Reading a Minibinder Against a Methionine Sulfoxide Reductase, One Mutant at a Time

The target is free methionine-R-sulfoxide reductase from the Terrabacteria group, an enzyme that returns oxidized free methionine to its normal form. The binder is a 93-residue helical minibinder. Structures and outcomes here all come from a structure prediction model, none were measured, and real binding may differ.

Target sequence: MYNKKGDDMKEKQLDALLENINYEISLLSNMSAFIKQEFKDVSWAGFYLNQDEQLILGPFQGLVACTIIPFDKGVCGACAKNLTTLRVANVHEFSGHIACDSASNSEIVLPIVIDDSLYGVLDLDSTNFNRFQEDDQLMLEKLVNILIKHLKRIKNN

Starting binder: SKIEELSKEELEERIEILEKILKVYKENAKDLPKPFYNQLVFEQERMIKVFKGEMEPDDNVARVIYKKEKNLLKDKGLKEAIEQLKIAFDPFQ

The two are predicted to dock like this:
């Protein structure tokens, strides 16, 4: 039985958290912390931002990470190149994997597309295998939509 | 929304096409790297649910999915997928 009330709570909590933040870096920083706090068994949560078809490390929670990821490397690069969410049950089996965190065993990466242009990616890692399921993807998509709403809000102000 | 503008017959026709494409993917795309295969199937199943009214479209995801679905209907790739389906239902080819 799916807990729809719990899902609505995360969306409302993030929306409220971001409502009065007027700086891009602060939006991303607090969303990273929110995700790390609210999703169990997530060892790293954060953003890579698109800069001229390279992914540059943005705000995150977790251990130190790669600072630049090309579009032809890693799960983050593949997500950016193909503009599609990737759920990787075992990162060690992923062709082109970049071992930024040797303790990571599974990963989900979502593209953040604003006005048909890649803004960046949201990246979550876990030390568990197969941590990220379809329901996690659906929730994270909703959270990304909330982020996009607030990014557009501060741009228009 | 483009989905809201479709008649019942147009919706049913698109659902049928999407289900045929899903079958072709499951039968012919298993050699893709597993995360790509899983995402391809997941998005196709999601699109079918949205057209059936069983799932709400996500504003940003639905826009991307609808654009992809529309291009498949006009693309040579859709013709290829339909041809593969014809082969699967004709035991003498």
């Amino acid at each position: 039985m799916y807990n729809k009330k719990g899902d609505d709570m995360k969306e409302k909590q993030l929306d409220a958290l971001l409502e009065n933040i007027n700086y891009e870096i602060s939006l991303l920083s607090n969303m990273s912390a929110f995700i790390k706090q609210e999703f169990k068994d997530v060892s790293w949560a954060g953003f890579y931002l698109n800069q001229d078809e390279q992914l540059i490390l943005g705000p995150f929670q977790g251990l130190v990470a790669c600072t630049i990821i090309p579009f032809d490397k890693g799960v983050c690069g593949a997500c950016a190149k193909n503009l599609t969410t990737l759920r990787v049950a075992n990162v060690h089996e992923f062709s082109g994997h970049i071992a930024c965190d040797s303790a990571s065993n599974s990963e989900i990466v979502l593209p953040i597309v604003i006005d048909d242009s890649l803004y960046g990616v949201l990246d979550l890692d876990s030390t568990n295998f197969n941590r990220f399921q379809e329901d996690d993807q659906l929730m994270l998509e909703k959270l990304v939509n909330i982020l996009i709403k607030h990014l557009k809000r501060i741009k228009n102000n | 929304s483009k989905i809201e503008e479709l008649s019942k017959e147009e919706l049913e026709e698109r659902i049928e096409i999407l289900e045929k494409i899903l079958k072709v993917y499951k039968e012919n795309a298993k050699d893709l790297p597993k995360p790509f295969y899983n995402q391809l199937v997941f998005e196709q199943e999601r699109m079918i649910k949205v057209f059936k009214g069983e799932m709400e479209p996500d504003d940003n995801v639905a826009r991307v999915i609808y654009k992809k679905e529309k291009n498949l209907l006009k693309d040579k790739g859709l013709k290829e997928a339909i041809e593969q389906l014809k082969i699967a239902f004709d035991p003498f080819q």

In the starting model, the binder's second helix does much of the work. P35 touches the target's V88 and F94, and F36 rests against N82 and L86. Q39 meets T85 and hydrogen-bonds to Q137, while F42 lies against E134, Q137 and L138. R46 forms a salt bridge with E141, which also has the binder's E43 nearby, a pairing of like charges. Beyond that helix, M55 in a loop touches L138, D58 in the same loop and N60 in helix 3 hydrogen-bond to N145, and V61 in helix 3 meets E141.

Each mutant below is built on the working design, meaning the best one so far, and is compared with it.

1. The first mutant carries F36->R, in helix 2. It comes out far behind in the prediction, so the starting design remains the working design. F36 had been resting against the target's N82 and L86. The model finds no reliable placement for the mutant, so R36 has no contacts to read. A likely reason is that a charged side chain is a poor replacement for an aromatic one beside L86.

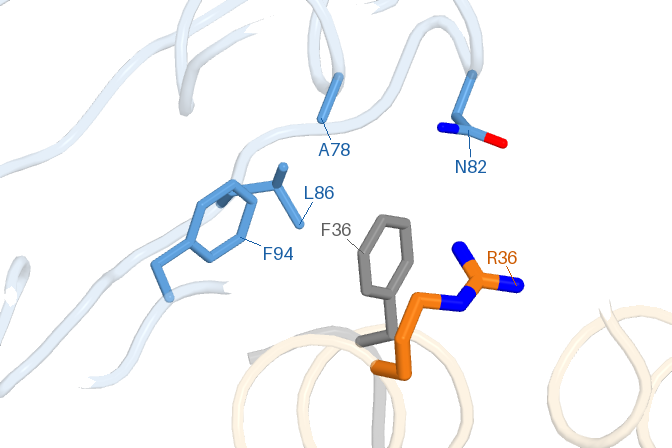
With the old side chain in gray, the new one in orange and the target's residues in blue, F36->R is laid onto the earlier design's pose near A78, N82, L86 and F94. In every panel, a dashed line is a polar contact in that particular model; a bond that most other predictions lack is treated as absent in the text.

2. Next is D58->H, in the loop before helix 3. The prediction puts this mutant behind, and the mutation is dropped. D58 had hydrogen-bonded to the target's N145; H58 lies against E141 instead. N60 and V61 also lose their contacts with N145 and E141, while F89 and P91 pick up T84 and A78. The lost hydrogen bond probably matters, though the neighbors' changes may contribute.

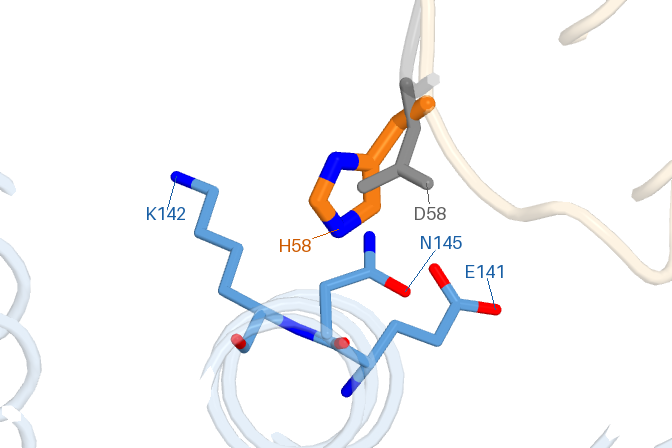
D58->H, with the target's E141, K142 and N145.

3. This mutant combines four mutations: Q39->E, F42->K and E43->Q in helix 2, and N60->S in helix 3. It lands far behind, and none is kept. Before, Q39 and F42 met the target around T85, Q137 and L138, E43 sat near E141, and N60 held N145. The mutant has no dependable pose. Replacing aromatic F42 with a charged lysine plausibly hurts, but nothing here separates the four.

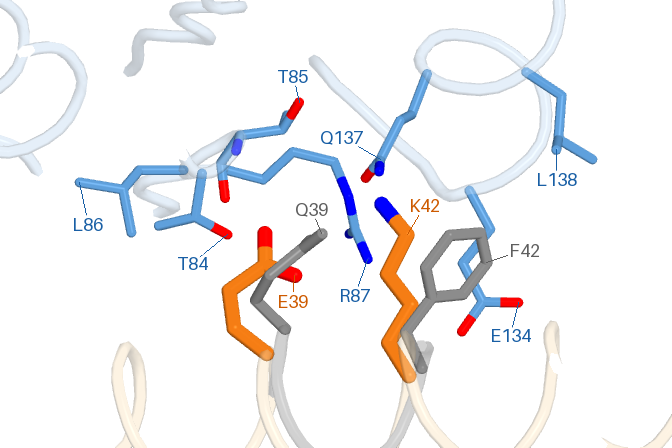
Q39->E and F42->K laid onto the earlier design's pose, with the target's T84, T85, L86, R87, E134, Q137 and L138.

4. Position 58 returns with D58->N. This mutant comes out ahead in the prediction and becomes the working design. The listed contact is the same before and after, a hydrogen bond to the target's N145, so contacts alone don't explain the gain. Asparagine removes aspartate's negative charge while staying polar, which may suit this spot better.

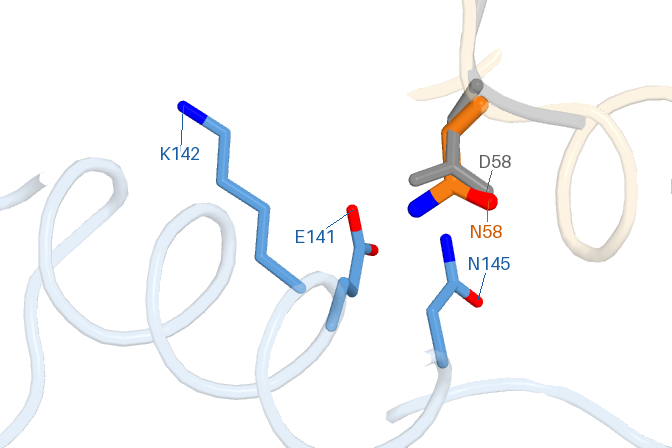
D58->N, with the target's E141, K142 and N145.

5. Three mutations arrive together: E43->R in helix 2, N58->G in the loop and N60->L in helix 3. In the prediction the mutant falls far behind, and the working design stands. There, E43 hydrogen-bonds to the target's T84, while N58 and N60 both hydrogen-bond to N145. No trustworthy pose emerges for the mutant. Neither glycine nor leucine has a polar side chain to offer N145, a plausible part of the problem, but E43->R could equally be involved.

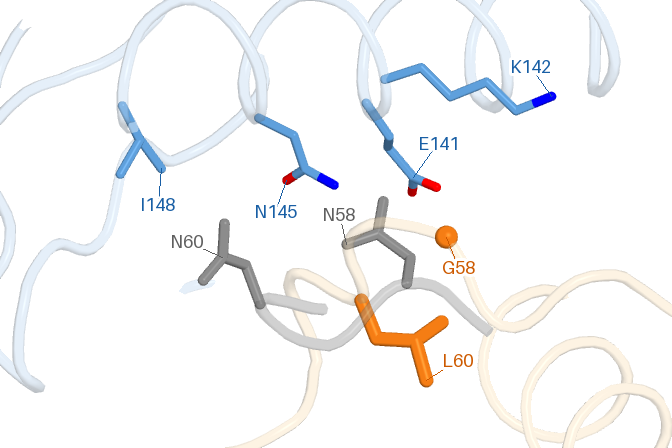
N60->L and N58->G laid onto the earlier design's pose, with the target's E141, K142, N145 and I148.

6. Q44->Y changes a helix 2 residue with no steady contact to the target. The mutant comes out behind, and Q44 stays. Y44 doesn't reach the target either. Elsewhere, K68 gains a hydrogen bond to the backbone of N82, and P91 gains one through its own backbone to K81. Those gains don't account for the result, and the contacts offer no clear reason for it.

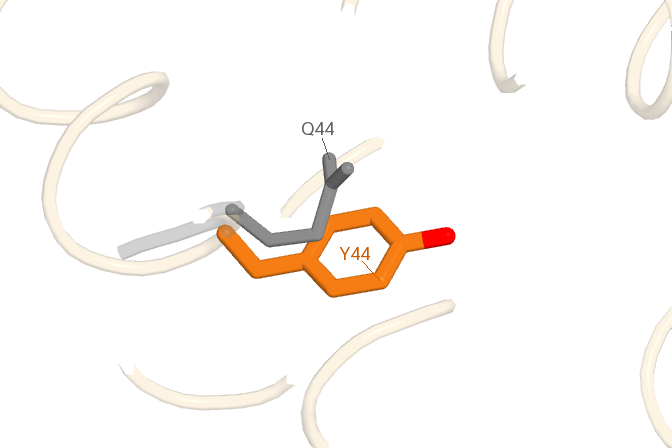
Q44->Y, with no target residue close enough to be drawn.

7. Q44->Y appears again, now with L11->K in helix 1, P35->V in helix 2 and D75->K in helix 3. This mutant comes out far ahead in the prediction, and all four mutations are carried forward. Only position 35 touches the target: P35 met V88, and V35 meets both L86 and V88. E56 also gains a salt bridge with K142, and K68 a hydrogen bond to the backbone of L83. Valine's hydrophobic side chain suits L86 and V88, but the gain belongs to the group, since no mutant isolates its parts.

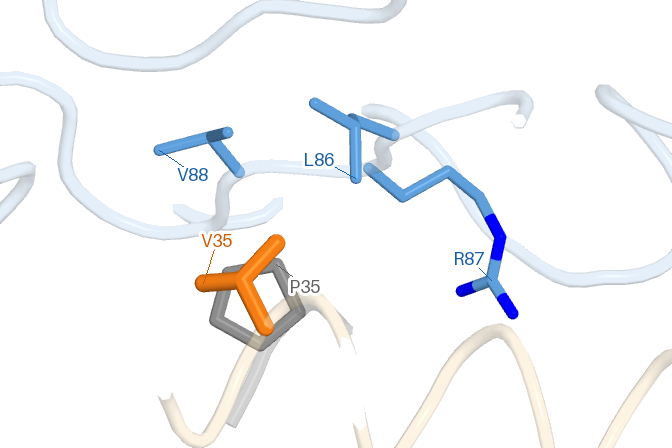
P35->V, with the target's L86, R87 and V88.

8. R46->Y replaces a positive charge in helix 2. The mutant finishes far behind, leaving the working design unchanged. R46 touches the target's L138 and forms a salt bridge with E141. With tyrosine, the model settles on no clear pose. Tyrosine has no positive charge to pair with E141, which is the likeliest explanation.

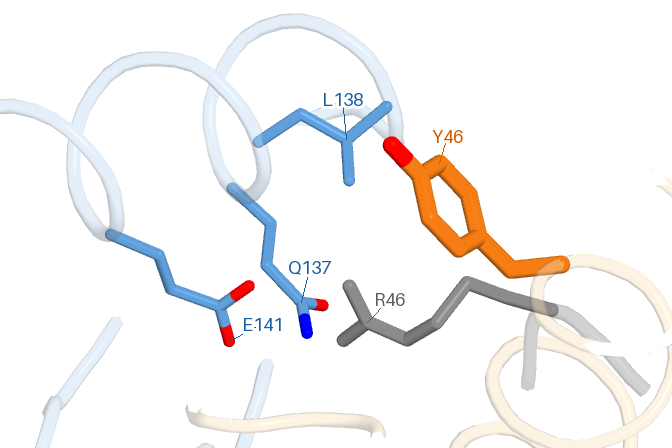
R46->Y, with the target's Q137, L138 and E141.

9. F36->Y keeps the aromatic ring in helix 2 and adds a hydroxyl. Even so, the prediction ranks it far behind, and F36 remains. Phenylalanine had touched the target's A78 and L86; tyrosine keeps only L86. The E56 salt bridge with K142 goes too, as do K68's contacts with L83. The added polar group may be unwelcome beside these hydrophobic residues.

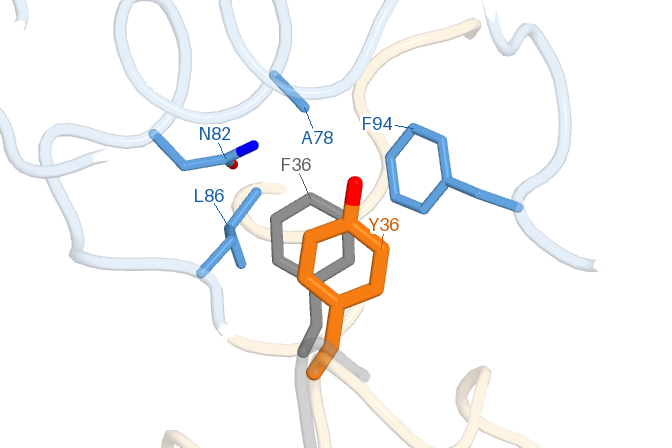
F36->Y, with the target's A78, N82, L86 and F94.

10. F36->M puts a flexible, unbranched side chain at the same place. This mutant comes out behind, so phenylalanine is retained. M36 loses A78 but touches N82, T84 and L86, more residues than before. Meanwhile F42 lets go of L138 and E56 loses its salt bridge with K142. Methionine is hydrophobic but not aromatic, which may be why it falls short here.

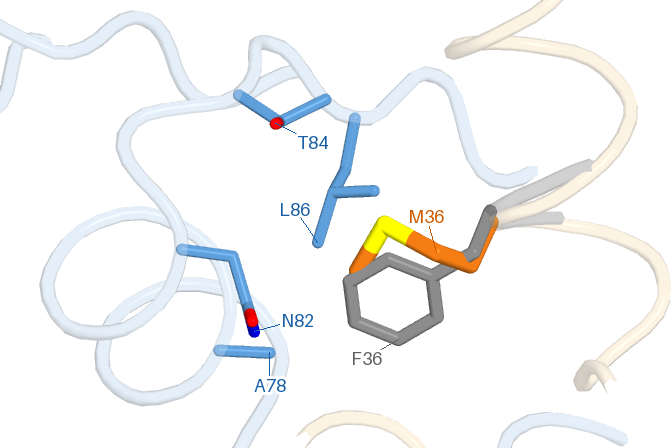
F36->M, with the target's A78, N82, T84 and L86.

11. K68->L turns to helix 3. The mutant is behind in the prediction, and K68 stays. The lysine hydrogen-bonds to T84 and to the backbone of L83, and also lies against L83; the leucine touches only T84. The whole pose moves, with N58 losing N145 and E56 losing K142. Leucine can't make the lysine's hydrogen bonds, a likely contributor.

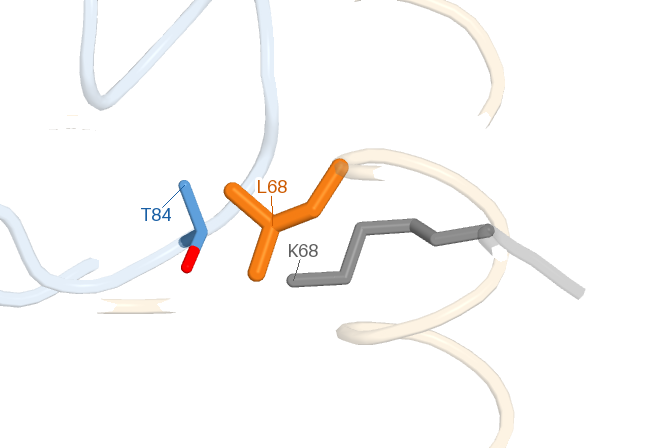
K68->L, the old binder laid onto the new pose, with the target's T84.

12. Four mutations come as a set: A29->L in helix 1, V35->A and Q39->E in helix 2, and V61->R in helix 3. The set comes out far behind and is discarded. A35 keeps L86 but loses V88. E39 retains its contacts with T85 and Q137, yet now has a like charge nearby in E141. R61 gains a salt bridge with E141 and hydrogen bonds to T85 and the backbone of P111. Meanwhile M55, E56 and N60 lose L138, K142 and N145. The new like-charge pairing may count against the mutant, but no single mutation can be blamed.

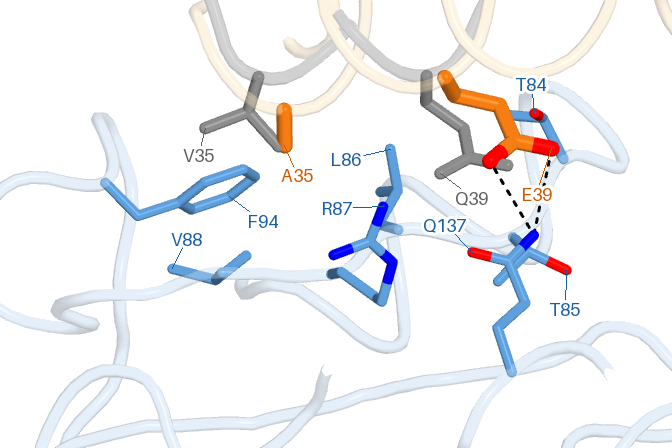
Q39->E and V35->A, with the target's T84, T85, L86, R87, V88, F94 and Q137.

13. F42->L swaps one hydrophobic side chain in helix 2 for another. In the prediction it drops far behind, and F42 is kept. The phenylalanine lies against the target's E134, Q137 and L138, while the mutant yields no reliable pose. Leucine is smaller and lacks the aromatic ring, so it probably can't fill the same role.

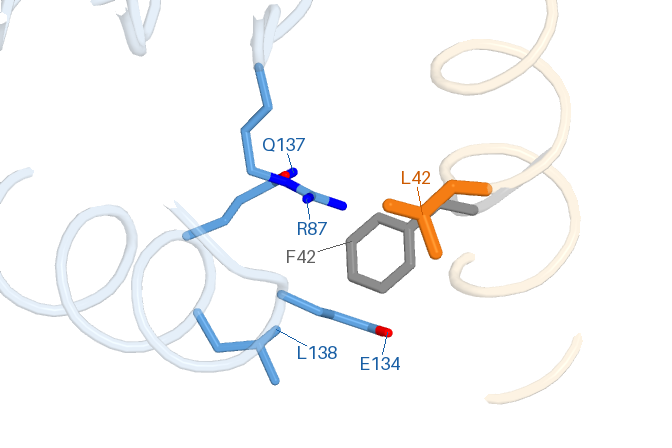
F42->L, with the target's R87, E134, Q137 and L138.

14. E56->L removes a charge from the loop before helix 3. The mutant comes out far behind, and E56 stays. The glutamate's salt bridge with the target's K142 disappears, and L56 has no steady contact in its place. N60, V61 and K68 also lose contacts, while E43 gains a hydrogen bond to Q137 and N58 one to E141. Losing the charge that faced K142 is a reasonable partial explanation.

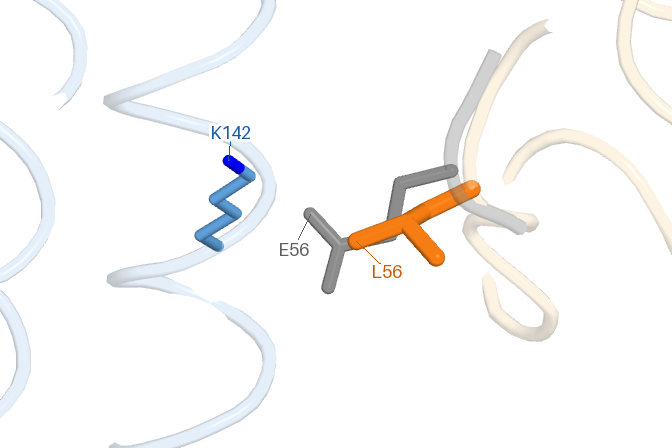
E56->L, with the target's K142.

15. V35->I adds a little bulk in helix 2. This mutant comes out far behind, and valine remains. I35 holds on to the target's L86 and V88 and adds F94, so its own contacts look richer. Elsewhere, F36 loses A78, E56 loses K142, and N60 swaps its hydrogen bond with N145 for one to the backbone of P111. The larger side chain may disturb the fit around it.

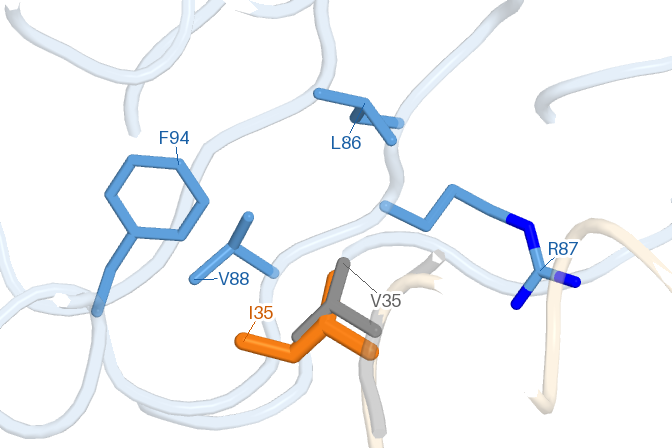
V35->I, with the target's L86, R87, V88 and F94.

16. V35->A in helix 2 comes with K68->R in helix 3 and I82->V in helix 4. Together they come out ahead, and all three join the working design. A35 only grazes the target's L86 and R87. R68 touches N82, L83 and T84, without the lysine's hydrogen bonds, and V82, like I82, has no steady contact. F36 moves from A78 to T84, and E43 gains a hydrogen bond to Q137 despite sitting near E141. Two salt bridges vanish, E56 with K142 and R63 with D116. The contacts don't explain the gain, and its source among the three stays open.

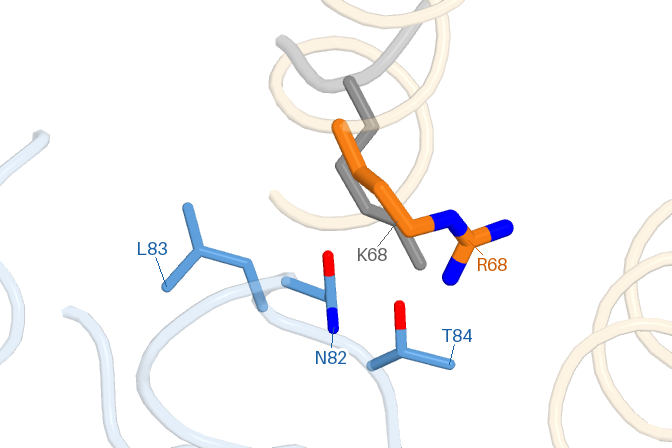
K68->R, with the target's N82, L83 and T84.

17. Q39->A trims a helix 2 side chain. The mutant lands far behind, and Q39 stays. The glutamine rests against the target's T84 and T85; the alanine makes only slight contact with them and with L86. The pose shifts as well, costing F36 its contact with T84, E43 its hydrogen bond to Q137 and N60 its hydrogen bond to N145. Alanine is probably too small to replace what glutamine provides.

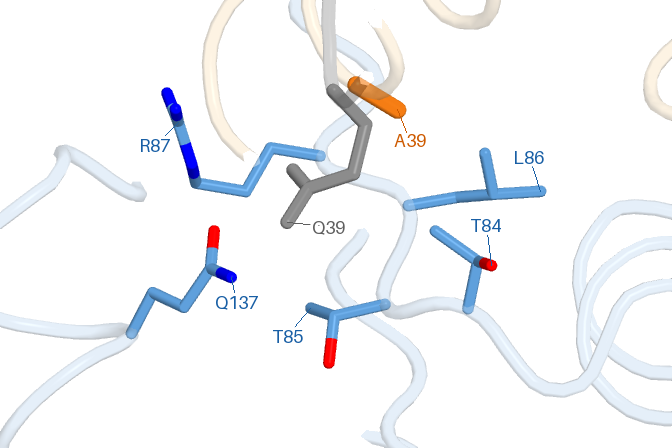
Q39->A, with the target's T84, T85, L86, R87 and Q137.

18. The next mutant joins E56->D and N58->W in the loop with N60->D in helix 3. It comes out far behind, so the working design holds. There, E56 makes only faint contact with the target's K4, while N58 and N60 hydrogen-bond to N145. The mutant has no pose worth reading. Bulky tryptophan is an unlikely stand-in for a small polar asparagine, though the three mutations can't be told apart.

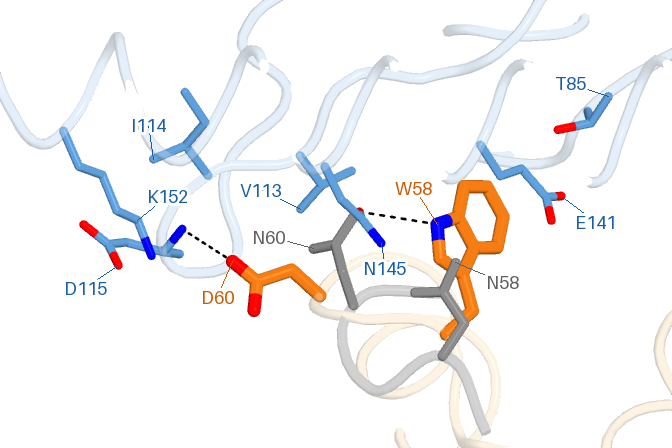
N60->D and N58->W, with the target's T85, V113, I114, D115, E141, N145 and K152.

The overall best is therefore the mutant that added V35->A, K68->R and I82->V. It comes out far ahead of the starting design in the prediction.

Final binder: SKIEELSKEEKEERIEILEKILKVYKENAKDLPKAFYNQLVFEYERMIKVFKGEMEPNDNVARVIYKREKNLLKKKGLKEAVEQLKIAFDPFQ

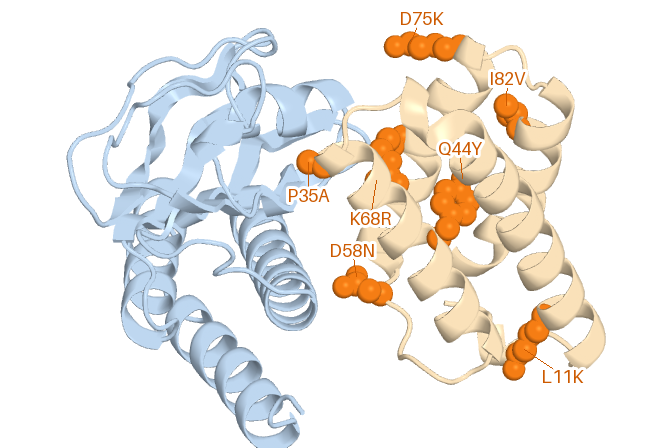
The whole final complex, with the target in pale blue, the binder in pale orange, and the side chains that differ from the start as orange spheres.

What does this target want from a binder? The predictions favor two phenylalanines on helix 2. F36, near N82 and T84, came out ahead of arginine, tyrosine and methionine, so neither charge, an added hydroxyl nor a flexible chain served there. F42, against E134, Q137 and L138, came out ahead of leucine, and the group containing lysine also failed.

Between them, Q39 should stay long and polar: alanine fell far behind, and glutamate did so in both groups that carried it. R46 should keep the positive charge that pairs with E141. E43 looks awkward beside E141, yet the groups that replaced it fared badly, and it was never tested alone.

Near N145, the predictions favor asparagine at 58 over aspartate or histidine. N60 is best left alone too, although its replacements were only tried in groups. Position 68 favors a long, positively charged side chain over leucine; arginine arrived in a successful group, so its own share is unknown.

At position 35, avoid the bulk of isoleucine. Valine and alanine both appeared in successful groups, but alanine also appeared in a failed one. E56 is better kept than changed to leucine, even though its salt bridge with K142 is absent from the final model. That is a useful caution: counting contacts doesn't predict these outcomes by itself.